Interviewer: The target is the Protein NO VEIN C-terminal domain-containing protein from Nocardioides sp. LS1.

Target sequence: MEGRVHDDFGDEASEGSSVDTAGVSLVLDYERSCGRIPEEQAHNNPGYDVLSKDADGVVLRRIEIKSIGGAWTLFGVWMSATQLDENRTHPADFWLYVVEHADDDDAVIHRIHNPAGEATKFGFDDGWQALREPEIERDETGQALLSSTRRLLGWRKPEE

Starting minibinder: GYAEMVKLLREDPEKFLRAVKERAKQYGPRDRAEFAEYILEFFKEQGVSPELTKRLKDIFASL

Predicted starting complex, target first:
Amino acid sequence: MEGRVHDDFGDEASEGSSVDTAGVSLVLDYERSCGRIPEEQAHNNPGYDVLSKDADGVVLRRIEIKSIGGAWTLFGVWMSATQLDENRTHPADFWLYVVEHADDDDAVIHRIHNPAGEATKFGFDDGWQALREPEIERDETGQALLSSTRRLLGWRKPEE
Amino acid sequence: GYAEMVKLLREDPEKFLRAVKERAKQYGPRDRAEFAEYILEFFKEQGVSPELTKRLKDIFASL
């Protein structure tokens, strides 16, 4: 009977835990919305966080996720040497997804295909944002909103 | 980017440290630890003082 205290026992959880969990959840939703079958990898997989397959079990994407509670700003994102090595082994299907505002309703996924050619010892700089795959935002009629006037446009989960 | 980081660190190290702290708060624990490692390596490459490096470490320890 104590379940009457609201189930919004909430986002006071550790900021880091909430950001990571929200980021992975959003990426899984995105992959499913594209018709792929994503599988979150065990935490002891040091090369990427999500493996995404087609219906026949063919690997389509190996996805490393960087989740940020705020905006993707001055500092770039970094990949470990292990992540870079995994990318170099699988250049055709390795992806870096950067999720900004990850634990917020305004969360946005940015996708970078095969980032290893751009990686440095300090990771990627602001130039990675120019390497993002564009997303086309749609209005409530399904009409594409051109992204040419909006910087940093990424995939947003559709409003419910 | 890298060039902007070098410029900011050179011109206003206090502002650089504040920016690092704000970004670190936005990461989960794993990414925060990775970020700390890369900023420490960046400091090593720039030849910053041991005093500034200690302040950086204190920032991450406080989070």
């Amino acid at each position: 009977m104590e379940g009457r205290v609201h189930d919004d026992f909430g986002d006071e959880a550790s900021e880091g835990s909430s950001v990571d969990t929200a980021g992975v959840s959003l990426v899984l939703d995105y992959e499913r919305s594209c018709g792929r079958i994503p599988e979150e990898q065990a935490h002891n997989n040091p090369g990427y966080d999500v493996l995404s397959k087609d219906a026949d079990g063919v690997v389509l994407r190996r996805i490393e996720i960087k989740s940020i509670g705020g905006a993707w700003t001055l500092f770039g994102v970094w990949m470990s040497a292990t992540q870079l090595d995994e990318n170099r082994t699988h250049p055709a299907d390795f992806w870096l997804y950067v999720v900004e505002h990850a634990d917020d309703d305004d969360a946005v996924i940015h996708r970078i295909h095969n980032p290893a050619g751009e990686a440095t010892k300090f990771g990627f700089d602001d130039g990675w944002q120019a390497l993002r795959e564009p997303e086309i935002e749609r209005d409530e009629t399904g009409q594409a909103l051109l992204s040419s006037t909006r910087r940093l446009l990424g995939w947003r989960k559709p409003e419910e | 980017g890298y060039a902007e980081m070098v410029k900011l660190l050179r011109e206003d190290p206090e502002k650089f440290l504040r920016a690092v702290k704000e970004r670190a708060k936005q990461y989960g624990p794993r990414d925060r630890a990775e970020f700390a490692e890369y900023i420490l390596e960046f400091f090593k490459e720039q030849g910053v003082s041991p005093e500034l490096t200690k302040r950086l470490k204190d920032i991450f320890a406080s989070l």

Designer: Every structure and binding effect here is a prediction, not a measurement.

Interviewer: Is the binder improved by D31S with E34A?

Designer: It appears not; predicted binding worsens. Binder Asp31 sits near the like-charged target Asp20, while binder Glu34 forms a salt bridge with target Lys66. Losing that bridge may outweigh any relief from repulsion, but the new pose is uncertain.

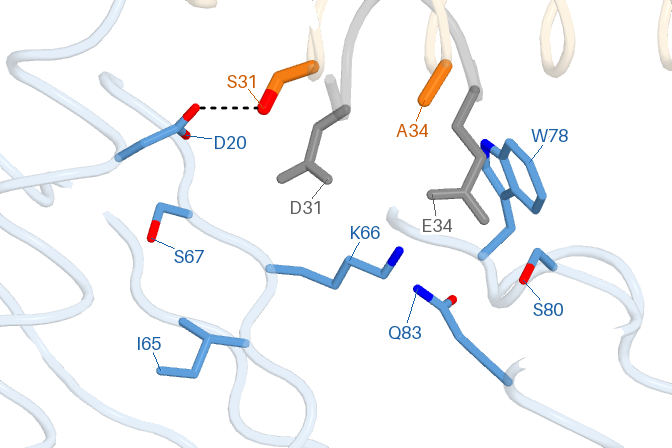
D31S and E34A near target Asp20 and Lys66, with old side chains gray, new ones orange and target residues blue. Only one of the repeated predictions is pictured each time, with dashes for its possible hydrogen bonds; a bond that most other predictions lack is treated as absent in the text.

Interviewer: Do G1F and E4Q hurt or help?

Designer: They hurt, by prediction. Binder Gly1 makes a backbone hydrogen bond with target Leu74, which binder Glu4 only grazes. With no reliable new pose, the cause is unclear.

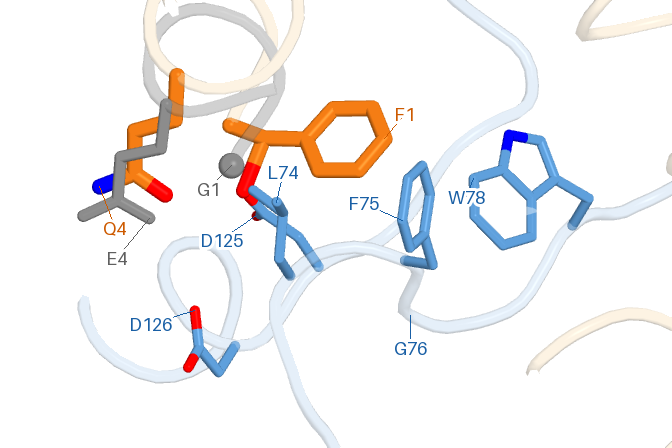
G1F and E4Q near target Leu74 and Asp125.

Interviewer: How do L8E and F42I change binding?

Designer: They erode predicted binding and leave the pose unsettled. Binder Leu8 just brushes target Leu74, and binder Phe42 has no lasting target contact, so the contacts explain little.

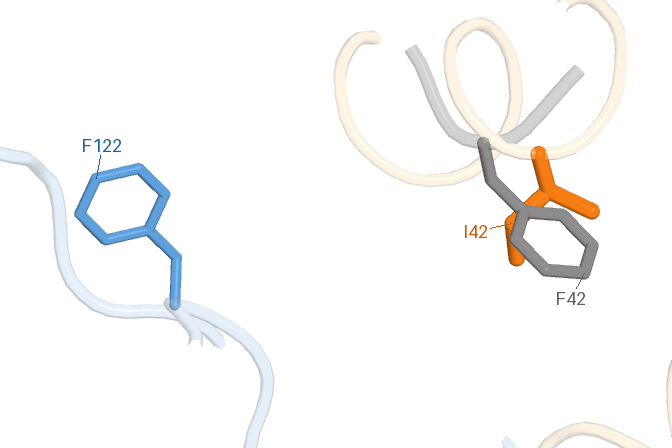
F42I near target Phe122.

Interviewer: What's the likely effect of A19L with Y38G?

Designer: Likely a gain in binding, so this design becomes the template, the one later mutations build on. Binder Leu19, in the second helix, lies against target Phe75 as alanine did, with more hydrophobic surface to offer. In the third helix, Gly38 gives up tyrosine's hydrogen bonds to the backbone of target Met79 and Ser80, and most of its contact with target Trp78. Neither mutation can be credited alone.

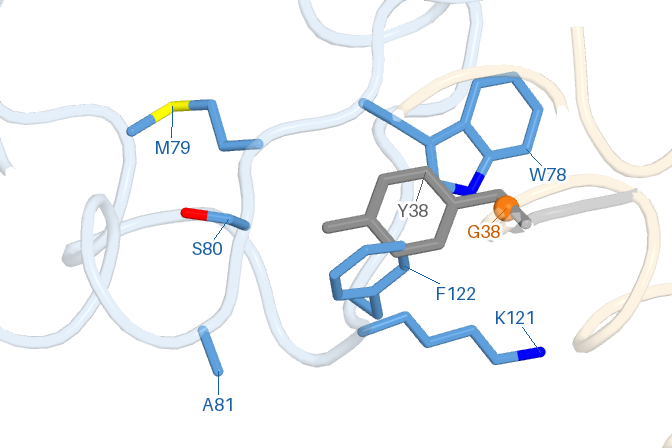
Y38G beside target Trp78, Met79 and Ser80.

Interviewer: Any binding penalty from G1S with G28A?

Designer: Yes, a predicted penalty, and no dependable pose. Binder Gly1 bonds to target Leu74's backbone, and Gly28 skims target Gly16 and Asp20. Both glycines lie in loops, which may need their flexibility.

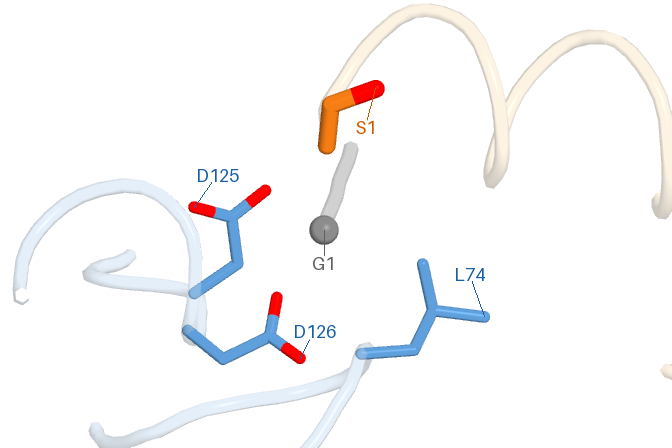
G1S near target Leu74 and Asp125.

Interviewer: Is the template improved by F16W with R30Q?

Designer: It appears not; modelled binding worsens and the placement becomes doubtful. Binder Phe16 rests on target Phe75, where tryptophan may fit poorly, and glutamine cannot keep binder Arg30's salt bridge to target Asp49.

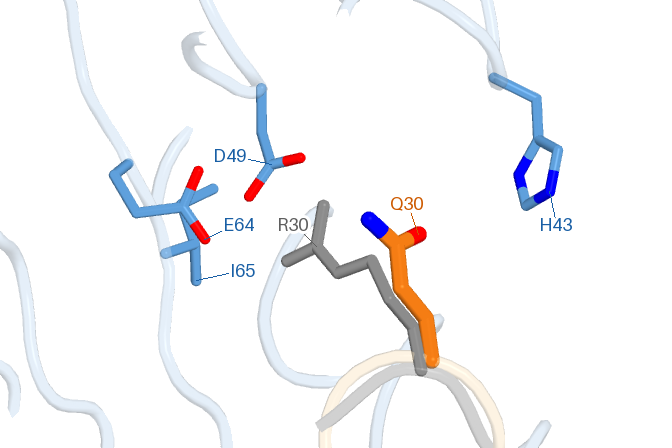
R30Q near target Asp49 and Glu64.

Interviewer: Do G1Y, R30M and G38I hurt or help?

Designer: They hurt predicted binding badly. Methionine removes the charge that pairs with target Asp49, while bulky side chains replace the binder's glycines beside target Leu74 and Trp78. No trustworthy pose shows which matters most.

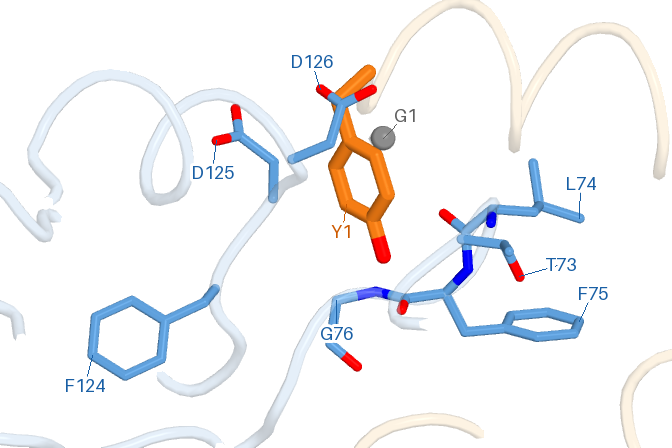
G1Y, laid onto the earlier design's pose, near target Leu74 and Asp125.

Interviewer: What do Y27L and G28S do to binding?

Designer: They erode it in the prediction, which finds no clear pose. The binder's loop loses the Tyr27 ring lying against target Ile68, along with a flexible glycine; either could matter.

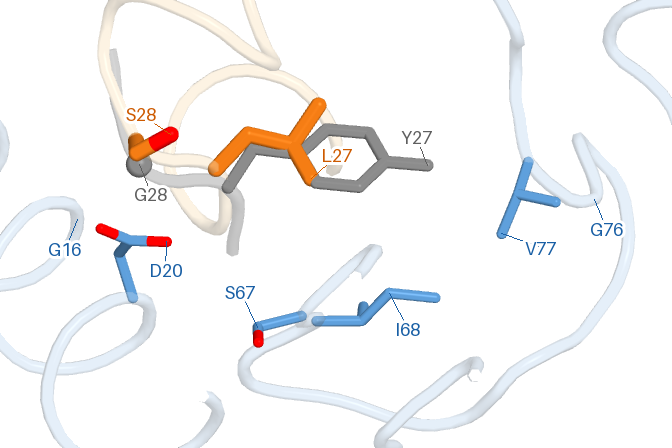
Y27L and G28S near target Ile68, Gly16 and Asp20.

Interviewer: What's the likely effect of R23H with G38Y?

Designer: Likely a loss in binding, with an uncertain pose. Binder Arg23 lies across target Ile68 and Phe75 and hydrogen-bonds to the backbone of target Phe75 and Gly76. Histidine may be too short for that, though the tyrosine restored near target Trp78 could also contribute.

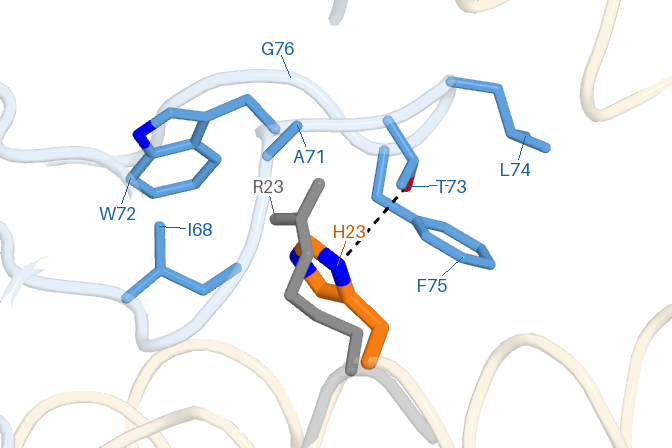
R23H near target Ile68, Phe75 and Gly76.

Interviewer: Any penalty from R23V with R30Y?

Designer: Yes, a large predicted penalty, and no convincing pose. Valine cannot make binder Arg23's side-chain hydrogen bonds, and tyrosine cannot replace binder Arg30's salt bridge to target Asp49.

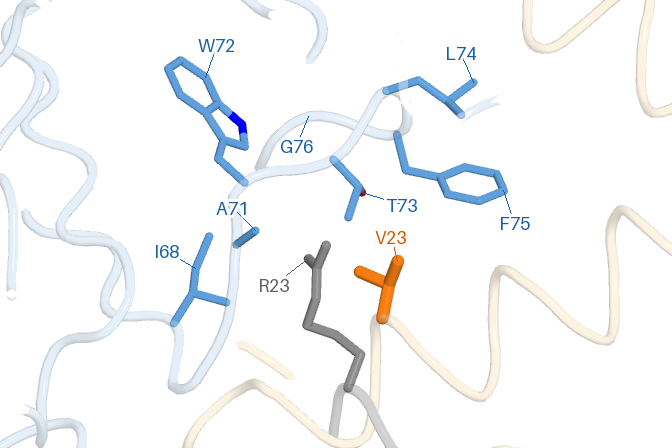
R23V near target Ile68, Phe75 and Gly76.

Interviewer: Is the template improved by I39V with E45L?

Designer: It appears not; computed binding worsens. Valine shortens binder Ile39, which touches target Phe75, and leucine removes binder Glu45's salt bridge to target Lys121. Both are plausible costs, but the new arrangement is unresolved.

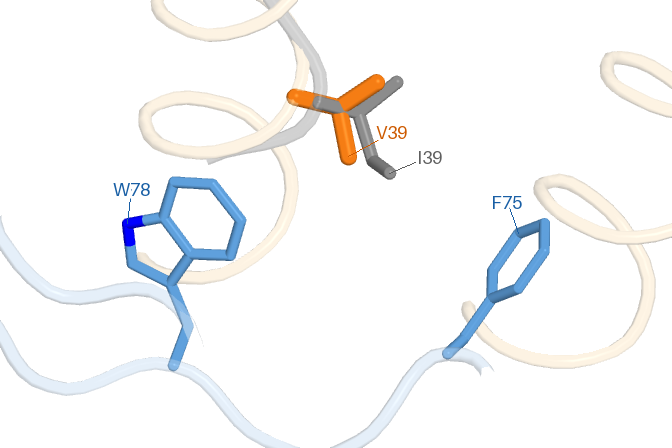
I39V near target Phe75 and Trp78.

Interviewer: Do G1S, Q26H and D31Q hurt or help?

Designer: They hurt, in a prediction with no firm pose. Binder Gly1 bonds to target Leu74, and Gln26 lies along target Ile68 and Gly69. Binder Asp31 is near the acidic target Asp20 and Glu64, but in this template it also pairs with target Lys66 and hydrogen-bonds to target Ser67's backbone. Neutralizing it may therefore sacrifice attraction along with repulsion.

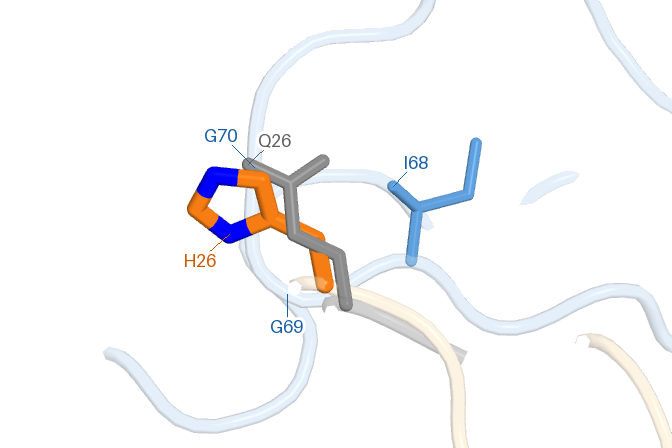
Q26H beside target Ile68, Gly69 and Gly70.

Interviewer: How do R23Y, Y27F and F35M change binding?

Designer: They boost predicted binding greatly, and this becomes the template. Binder Tyr23 lies on target Thr73, Phe75 and Gly76, keeping arginine's hydrogen bond to the Gly76 backbone. Binder Phe27 keeps target Ile68 and adds Val77, while binder Met35 meets target Trp78, where phenylalanine met Phe75.

Elsewhere, binder Leu8 reaches target Phe75, and binder Tyr2 and Gln26 gain hydrogen bonds to target Asp125 and Gly70. The three seem to seat the binder better on this hydrophobic patch, though their shares are unknown.

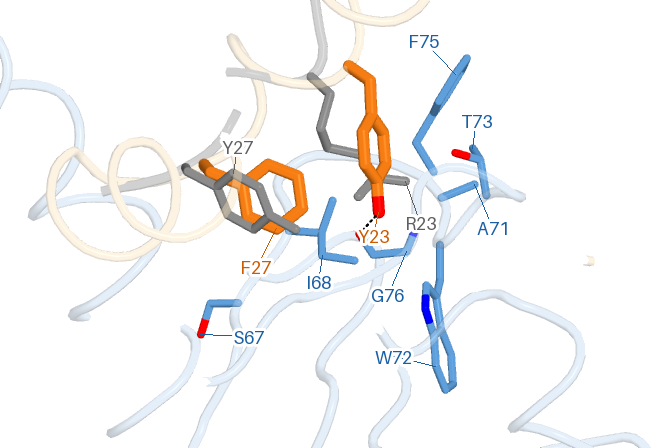
R23Y and Y27F near target Ile68, Thr73, Phe75 and Gly76.

Interviewer: What's the likely effect of Y23F with E34L?

Designer: Likely a large loss in binding. Binder Phe23 adds contact with target Ile68 but lacks the hydroxyl for bonding to target Gly76. Binder Leu34 touches target Trp78 and Ser80 but forfeits glutamate's salt bridge to target Lys66 and hydrogen bond to Gln83. Binder Leu8 and Ile39 also lose contacts. Extra hydrophobic contact seems a poor trade for those polar bonds.

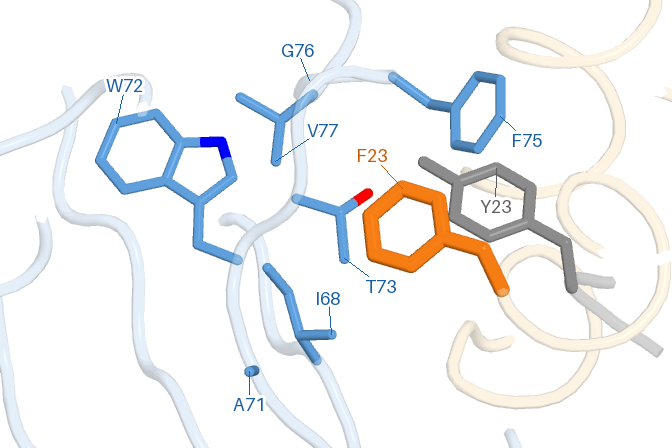
Y23F near target Ile68, Phe75 and Gly76.

Interviewer: Any penalty from V20I with F27S?

Designer: Yes, a heavy one is predicted. Binder Ile20 still meets target Phe75, but Ser27 leaves target Ile68 and Val77 and merely grazes Ser67. Binder Tyr23 picks up target Ile68, while Leu8 loses target Phe75. The missing ring is the likelier cause.

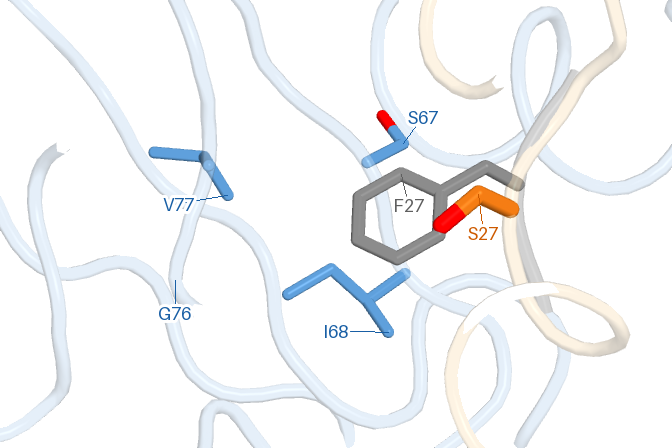
F27S near target Ser67, Ile68 and Val77.

Interviewer: Is the template improved by Y23F, E41Y and L63V?

Designer: It appears not; predicted binding worsens. Binder positions 41 and 63 have no stable target contact before or after. Binder Phe23 again gains target Ile68 and loses the bond to target Gly76, which points to the hydroxyl, though the other mutations could act indirectly.

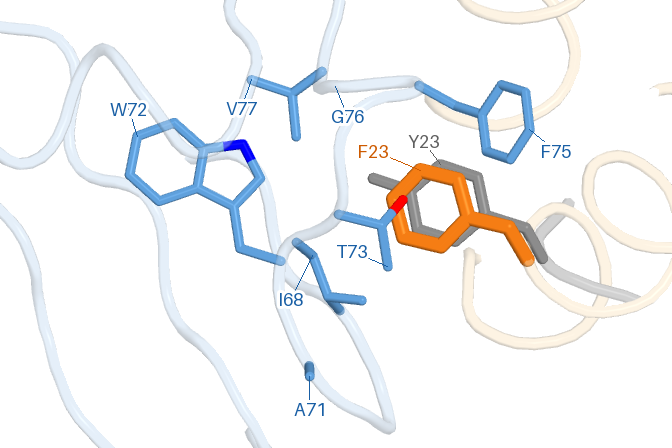
Y23F beside target Thr73, Phe75 and Gly76.

Interviewer: Do L19Q and I39M hurt or help?

Designer: They help predicted binding, giving a new template. Binder Gln19 touches target Phe75 just as leucine did. Binder Ile39 meets only target Trp78 in the outgoing template, whereas Met39 spans both Trp78 and Phe75. Methionine's flexible reach may explain the gain, but it isn't tested alone.

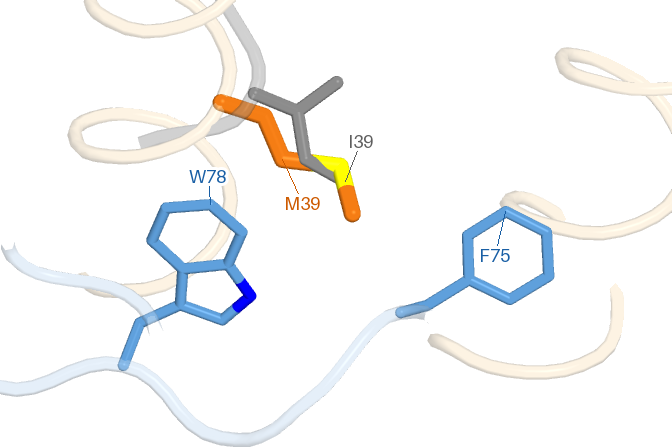
I39M beside target Phe75 and Trp78.

Interviewer: What do Q26I, F27Q and M35Y do to binding?

Designer: They erode predicted binding severely. Binder Ile26 keeps the backbone bond to target Gly69 and adds packing, but loses the hydrogen bond to target Gly70. Binder Gln27 abandons target Ile68 and Val77. Binder Tyr35 trades target Trp78 for Phe75 and Phe124, bonding to Phe75's backbone. Despite some gains elsewhere, binder Tyr2, Met5 and Met39 each lose a contact, suggesting a disturbed fit.

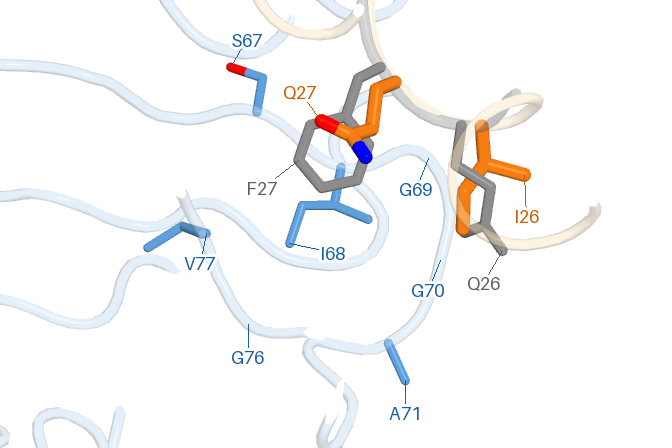
Q26I and F27Q near target Ile68, Gly69, Gly70 and Val77.

Interviewer: What's the likely effect of F16L with R30N?

Designer: Likely a large loss in binding. Binder position 30 now has no persistent target contact with either side chain. Binder Leu16 hardly reaches target Phe75, which binder Leu8 and Met39 also lose, and binder Met5 leaves target Trp78. Phe16 probably supports that whole cluster.

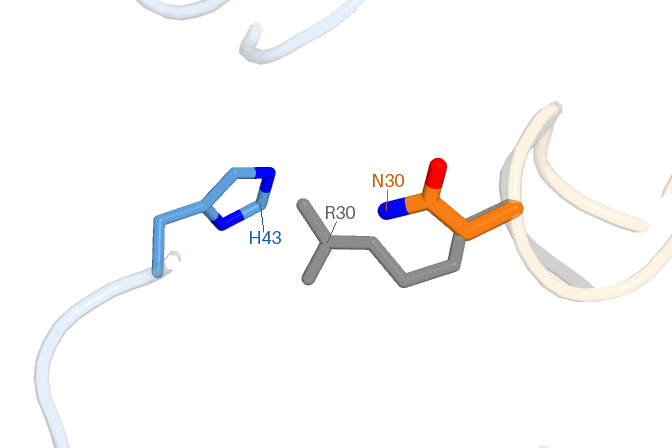
R30N near target His43.

Interviewer: Which design comes out best, and what does this target want?

Designer: The template carrying A19Q, R23Y, Y27F, F35M, Y38G and I39M relative to the start. Its predicted binding is far better, and its modelled interface is confident.

Final sequence: GYAEMVKLLREDPEKFLRQVKEYAKQFGPRDRAEMAEGMLEFFKEQGVSPELTKRLKDIFASL

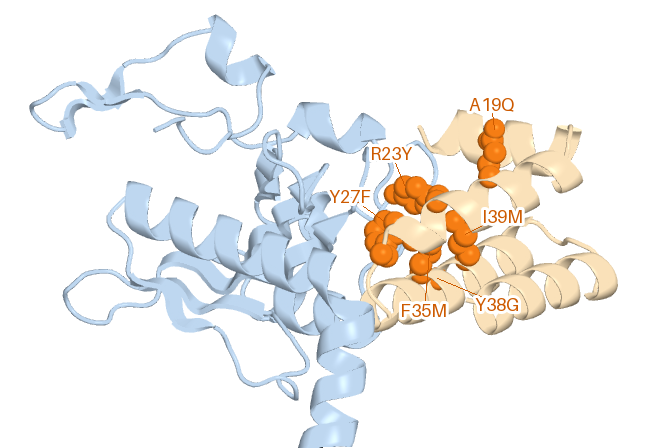
The final complex, with the target pale blue, the binder pale orange and side chains that differ from the start as orange spheres.

Designer: The predictions favor enclosing target Phe75 with binder Met5, Leu8, Phe16, Gln19, Val20, Tyr23 and Met39, and covering target Trp78 with flexible methionines at 5, 35 and 39. They favor a ring with a hydroxyl at binder position 23, to bond with target Gly76, and phenylalanine at 27, against target Ile68 and Val77. At the polar edge, they favor binder Gln26 along target Gly69 and Gly70, and Asp31 and Glu34 pairing with target Lys66.

They disfavor resizing binder Phe16, putting polar side chains at 27, neutralizing those two acids, or replacing the glycines at 1, 28 and 38. Since every design combines mutations, each single-position preference remains an inference.